The starting design is a 79-residue minibinder that lays its fourth strand and second helix against a colicin immunity protein from the Burkholderia cepacia complex.

Target: MSIDRKRRYEMADDFFSLGGSIVMKLTVDAAIEVCEQAAQHGVIVSRIEGGIWHSPGFEARIDCIWDAKIDPPVNDDLTEKSNLEAAEFIREESQVHDVFIVTTFKMTGR

Starting design: MEKKIKEVVEEIKKNGYGNLDYYYDGERYIINVYKDKKDKNSIPIYQIIISEKSVILFADTNSEEAMKLQRKIVKLLKQ

The predicted pose of the binder on its target:
Amino acid sequence: MSIDRKRRYEMADDFFSLGGSIVMKLTVDAAIEVCEQAAQHGVIVSRIEGGIWHSPGFEARIDCIWDAKIDPPVNDDLTEKSNLEAAEFIREESQVHDVFIVTTFKMTGR
Amino acid sequence: MEKKIKEVVEEIKKNGYGNLDYYYDGERYIINVYKDKKDKNSIPIYQIIISEKSVILFADTNSEEAMKLQRKIVKLLKQ
């Protein structure tokens, strides 16, 4: 089971089932959904890196990077709030950027 | 930008990729990374294209390692 480096994935389910952190390139909608569902899957979104898709290449944009401002929280509400901030970053950036990479950390025991 | 490119090249070497060449083509910096010691007939395992706000990395092999490298380069250039 391997992630295809030459495509953008369109489904958040693929991210969670294949272990997409760092390696999976996602469409706008899929990346937003990953961030919105992350807390339910026991993960914290730590970084969003966006850019422009030139199938099959990823043009990483230095001006499209978001980092979470929290250490891994012990509080589920803070985790969900932070993950939703990542989703909003993607929504704002989607005006000019159409491919995103999401970095996640698993919460304890997950 | 030229100073930043030298820092990028040094970072690539620190990550175990000592077989590389690079040049400016009049528009962008091109960094070619090779698997083995210099062989003029070798095809790069990575080709990295850097402009003012963009980093493109082409690779056919280990996408996780390639993506980690691209992310390090972006971080260096953002500073």

Binder K53 and V55 form backbone hydrogen bonds with target I62 and A60, respectively. Along the helix, binder M67 rests against target V23 and I101, binder R71 makes a salt bridge with target E49, and binder V74, L77 and K78 gather around target I62.

All structures and binding effects here are computed predictions, so experiments might tell a different story. Each trial mutates the running best binder and is compared with it.

Q: What happens with K to S at position 53, D to N at 60 and M to I at 67? The lysine sits near target R61, a like charge, the aspartate grazes target R5 and K6, and the methionine meets target V23 and I101.

A: Predicted affinity falls, and the starting design stays. The variant has no reliable pose, so its contacts cannot tell us why.

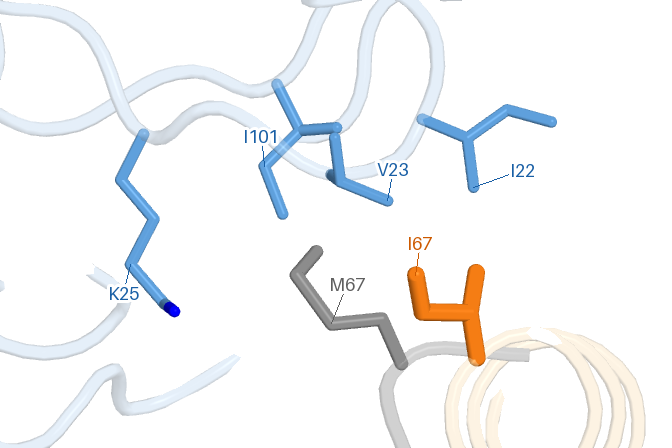
M to I at position 67 overlaid on the earlier pose, with the old side chain gray, the new one orange and target I22, V23, K25 and I101 blue. These views use one predicted model apiece and draw its polar contacts as dashes; a bond that most other predictions lack is treated as absent in the text.

Q: How about K to N at position 53, I to N at 56 and L to V at 77? The lysine and leucine contact target I62, while the isoleucine leans on target E59.

A: The predicted effect is negative. The binding pose is uncertain, though losing hydrophobic surface may contribute.

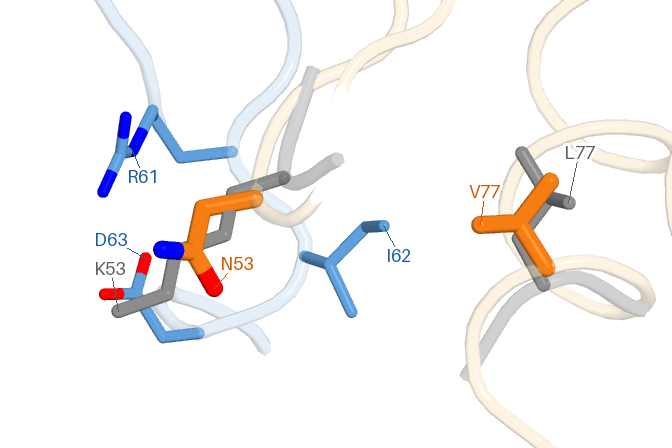
K to N at position 53 and L to V at 77, near target R61, I62 and D63.

Q: What does I to L at position 56 do alone? This strand isoleucine touches target E59.

A: Predicted affinity rises sharply, making this the running best. The leucine reaches target H54, G57, F58 and E59. Binder L57 gains a backbone hydrogen bond with target F58, binder F58 meets target G57, and binder K53 no longer sits close to target R61. Leucine branches farther from the backbone than isoleucine, which may let the strands settle together.

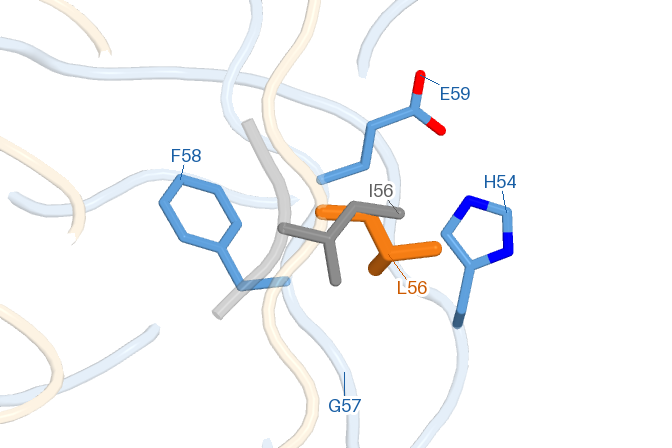
I to L at position 56, beside target H54, G57, F58 and E59.

Q: What follows from F to R at position 58, A to M at 59 and Q to K at 70? The phenylalanine covers target P56 and G57, the alanine brushes target K6, and the glutamine hydrogen-bonds to the backbone of target F58.

A: This set is expected to reduce affinity greatly. No dependable pose emerges, but the new positive charges may suit these uncharged contacts poorly.

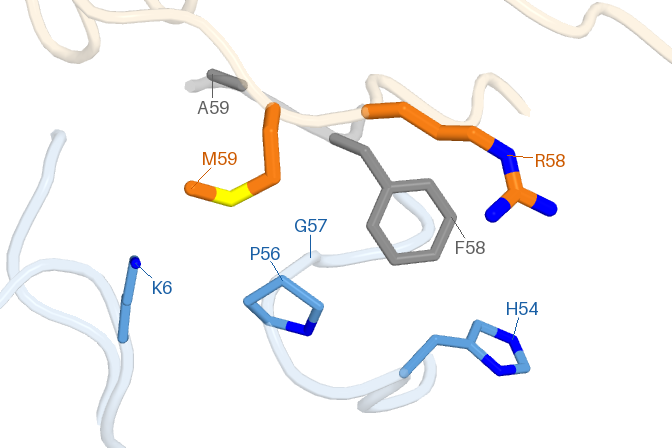
F to R at position 58 and A to M at 59, with target K6, H54, P56 and G57.

Q: What about L to I at position 56, N to D at 62 and Q to F at 70? The leucine spans target H54 and G57 through E59, the asparagine contacts target R5 and K6, and the glutamine bonds to target F58.

A: Predicted affinity falls steeply. The aspartate forms a salt bridge with target R5 and the phenylalanine meets target A60, but the isoleucine reaches only target E59. The hydrogen bonds to target F58 disappear, suggesting looser strand pairing.

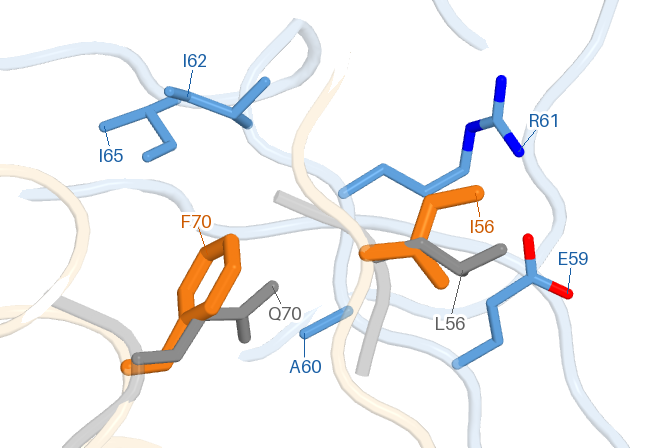
L to I at position 56 and Q to F at 70, with the old binder overlaid on the new pose near target E59, A60 and I62.

Q: How does S to F at position 54 fare? The serine hydrogen-bonds to target E59.

A: The predicted effect is strongly negative. The ring lies against target E59 and R61 but cannot replace the hydrogen bond, probably a poor trade on this charged patch.

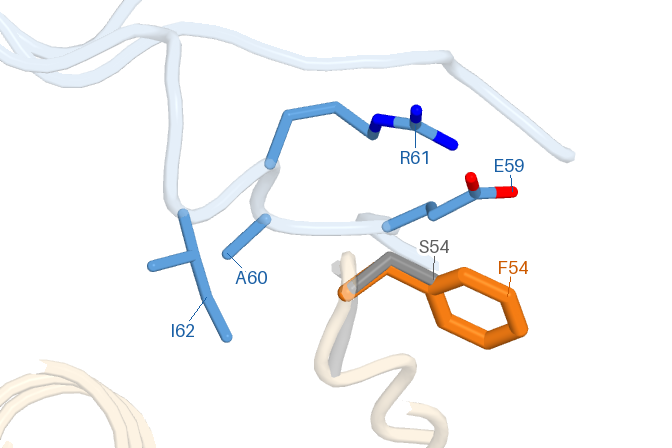
S to F at position 54, near target E59 and R61.

Q: What comes of K to Q at position 53, L to Y at 57 and R to F at 71? The first two make backbone bonds with target I62 and F58, respectively, while the arginine contacts target I22 and E49.

A: Modelled affinity falls a long way. Phenylalanine cannot form a salt bridge, but without a trustworthy pose the cause stays open.

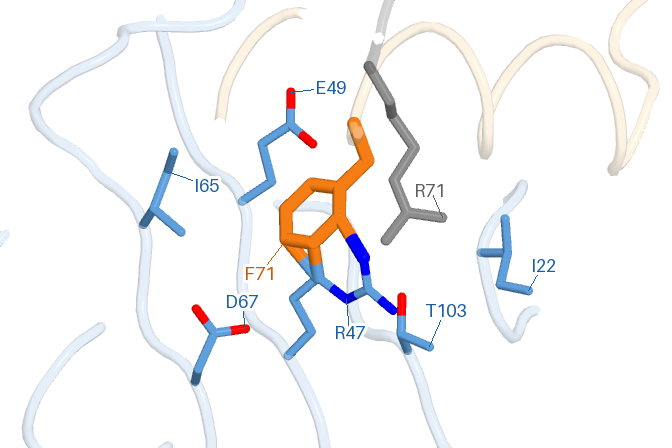
R to F at position 71, with target I22, R47 and E49.

Q: And V to N at position 55, S to Q at 63 and E to V at 64? The valine pairs with target A60. The other two skim target R5, and the glutamate also brushes target I22 and V23.

A: These mutations are expected to reduce affinity substantially, and the pose is unresolved. Asparagine favors strands less than valine does, which might matter.

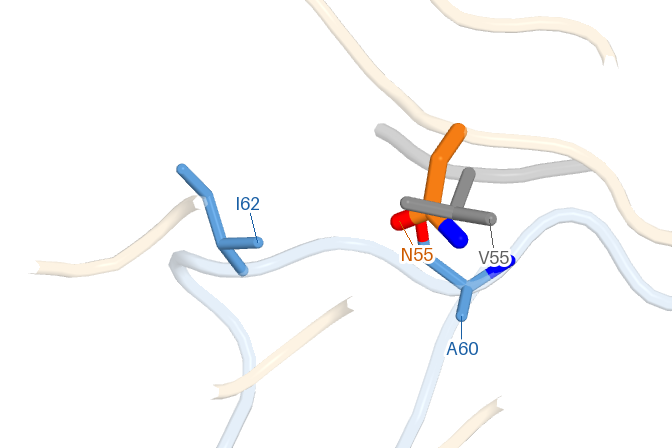
V to N at position 55, beside target A60 and I62.

Q: What happens with L to W at position 57, S to D at 63 and R to Y at 71? The leucine pairs with target F58, the serine grazes target R5, and the arginine bridges to target E49.

A: The predicted effect is large and negative. The bulky rings may be hard to accommodate, though there is no reliable structure to check.

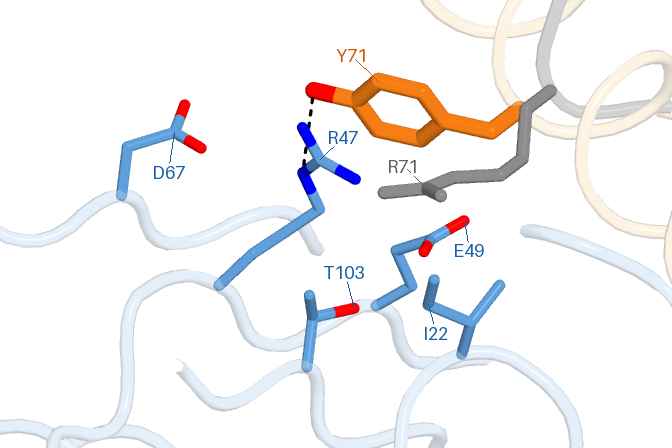
R to Y at position 71, near target I22, R47 and E49.

Q: What does L to F at position 77 do? This helix leucine rests on target I62.

A: Predicted affinity falls. Phenylalanine touches the same residue, so the contacts leave the difference unexplained.

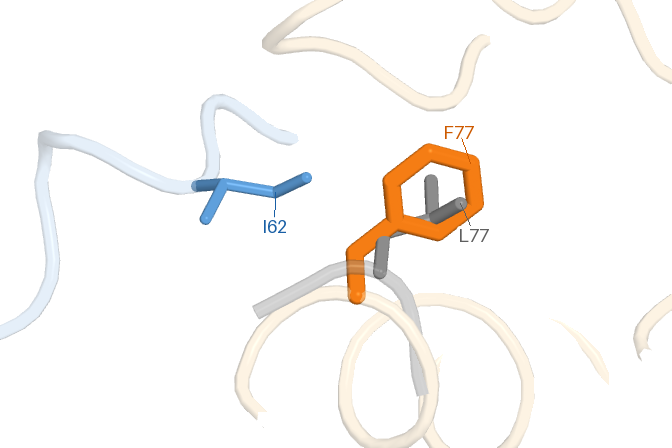
L to F at position 77, beside target I62.

Q: How about L to M at position 57, F to Y at 58 and D to Q at 60? The leucine pairs with target F58, the ring covers target P56 and G57, and the aspartate's backbone bonds to target K6.

A: The predicted effect is positive, and all three mutations join the running best. The same contacts persist, revealing neither the reason nor which mutation matters.

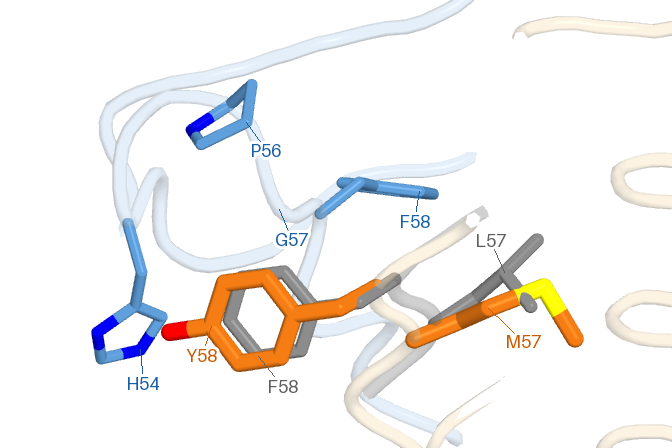
L to M at position 57 and F to Y at 58, with target H54, P56, G57 and F58.

Q: What about I to L at position 45, Q to H at 47 and A to S at 59? The first two, on the third strand, have no lasting target contact, and the alanine brushes target K6.

A: Together they are expected to enhance affinity, and all are carried forward. Binder S59 makes a backbone hydrogen bond to target K6, a plausible contributor that is not tested alone.

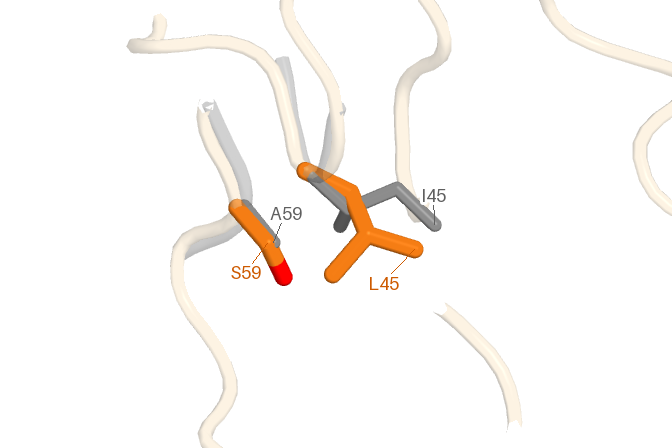
A to S at position 59 and I to L at 45, with no target residue close enough to draw.

Q: What follows from T to D at position 61, E to Q at 64 and R to L at 71? The threonine grazes target K6, the glutamate grazes target R5, and the arginine bonds to target E49 and the backbone of target I22.

A: Predicted affinity falls sharply. The glutamine meets target V23, and binder M67 trades target R5 for I101. The leucine touches target E49 without arginine's polar bonds, and a greasy group against that charge may be costly.

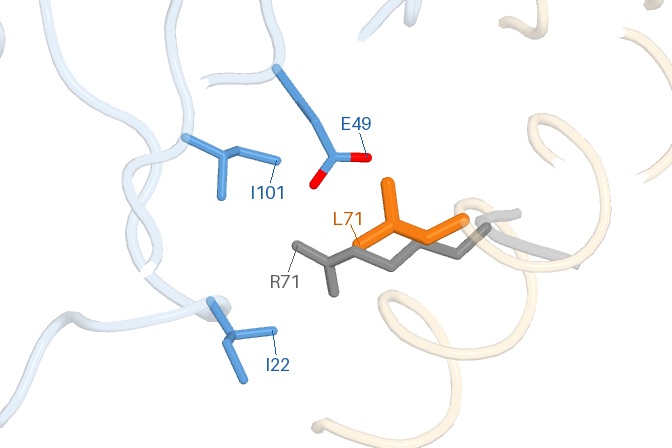
R to L at position 71, near target I22, E49 and I101.

Q: How do Y to F at position 24, K to I at 40 and N to G at 41 fare? None of the original residues consistently touches the target.

A: Predicted affinity is essentially unchanged, so the running best stays. The replacements also lack steady target contacts, which likely explains it.

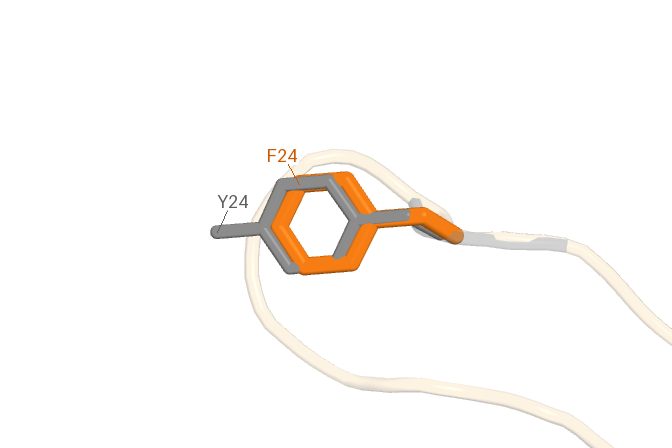
Y to F at position 24, with no target residue within drawing range.

Q: And S to G at position 63, E to I at 64 and R to N at 71? The first two lightly touch target R5, while the arginine bonds to target I22 and E49.

A: The predicted effect is roughly neutral, and the mutations are not kept. The isoleucine settles against target R5, while the asparagine only skims target E49. Apparently the salt bridge is dispensable here, or the other changes offset its loss.

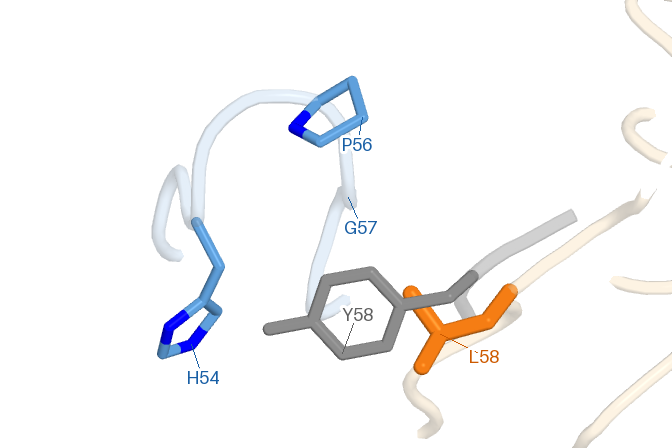
Y to L at position 58, near target H54, P56 and G57.

Q: What does Y to L at position 58 do? The tyrosine lies over target P56 and G57.

A: Modelled affinity falls steeply. The leucine just grazes target G57, and binder M57 and Q60 lose their backbone bonds to target F58 and K6. Although binder R71 gains a bond to target T103, the result suggests the ring helps hold the strand in place.

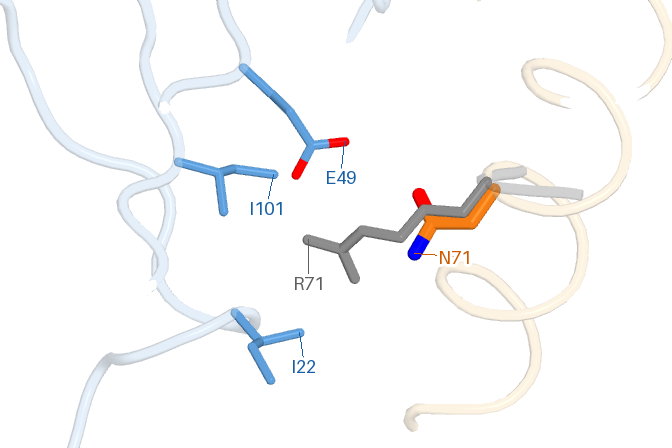
R to N at position 71, with target I22, E49 and I101.

Q: What comes of M to F at position 57, S to A at 59 and N to D at 62? The methionine pairs with target F58, the serine bonds to target K6, and the asparagine touches target D4 and bonds to target R5.

A: The predicted effect is strongly negative. The bond to target F58 survives, but the alanine and aspartate lack their predecessors' hydrogen bonds. Binder R71 loses its bond to target I22 and binder K78 leaves target I62, suggesting wider loosening.

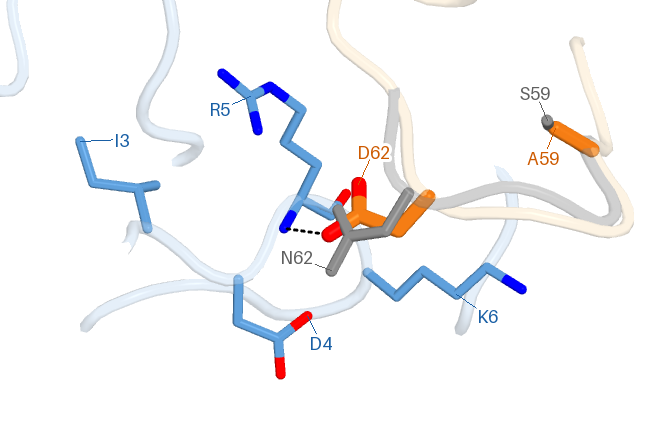
N to D at position 62 and S to A at 59, beside target I3, D4, R5 and K6.

Q: How about K to E at position 53, V to H at 55 and T to Q at 61? The first two pair with target I62 and A60, and the threonine brushes target K6.

A: Predicted affinity falls greatly. Strand pairing may be disturbed, but the pose is too uncertain to say.

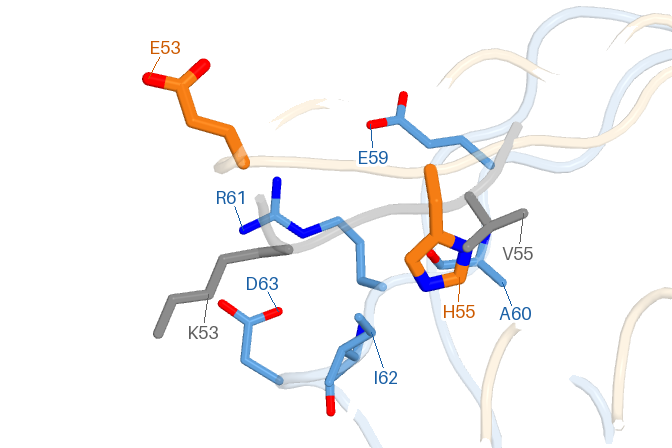
K to E at position 53 and V to H at 55, overlaid on the earlier pose near target A60, R61 and I62.

Q: What happens with V to R at position 55, Y to E at 58 and E to N at 64? The valine pairs with target A60, the tyrosine covers target P56 and G57, and the glutamate skims target R5.

A: This combination is expected to reduce affinity severely. No clear pose is found, perhaps because charges replace a strand-friendly valine and an aromatic ring.

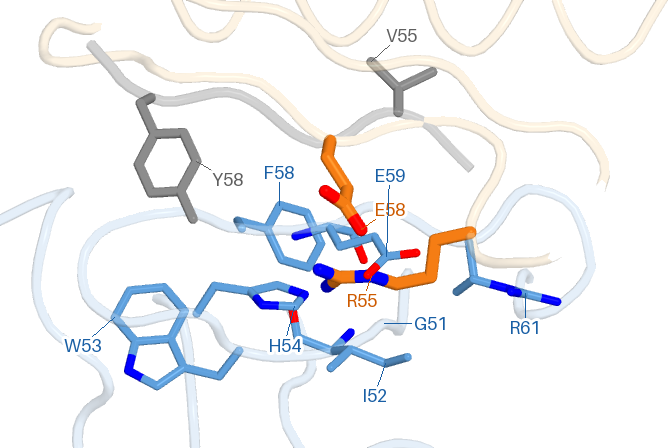
V to R at position 55 and Y to E at 58, overlaid on the earlier pose near target H54, F58 and E59.

The overall best design comes from the twelfth trial and carries the new binder residues L45, H47, L56, M57, Y58, S59 and Q60. Its interface is confidently modelled, and its predicted affinity is far above the starting design's.

Final design: MEKKIKEVVEEIKKNGYGNLDYYYDGERYIINVYKDKKDKNSIPLYHIIISEKSVLMYSQTNSEEAMKLQRKIVKLLKQ

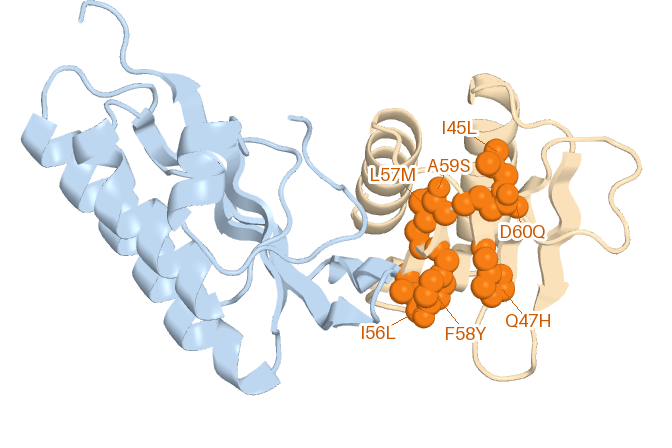
The whole final complex, with the target pale blue, the binder pale orange and side chains that differ from the start as orange spheres.

For this target, the predictions favor a binder whose backbone at positions 53, 55 and 57 pairs with target I62, A60 and F58. Single mutations give the clearest side-chain preferences: a small hydrogen-bonding serine at binder position 54, leucine over isoleucine at 56, an aromatic ring at 58 against target P56 and G57, and leucine over phenylalanine at 77 against target I62.

More tentatively, grouped mutations favor keeping binder V55, the polar binder residues S59, Q60 and N62 beside target D4 through K6, and binder Q70 bonded to target F58. Binder R71 suits target E49 but may be replaceable. The predictions discourage bulky rings at binder positions 54 and 77, loss of the ring at 58, and combinations that put polar or charged side chains at 55 or 56.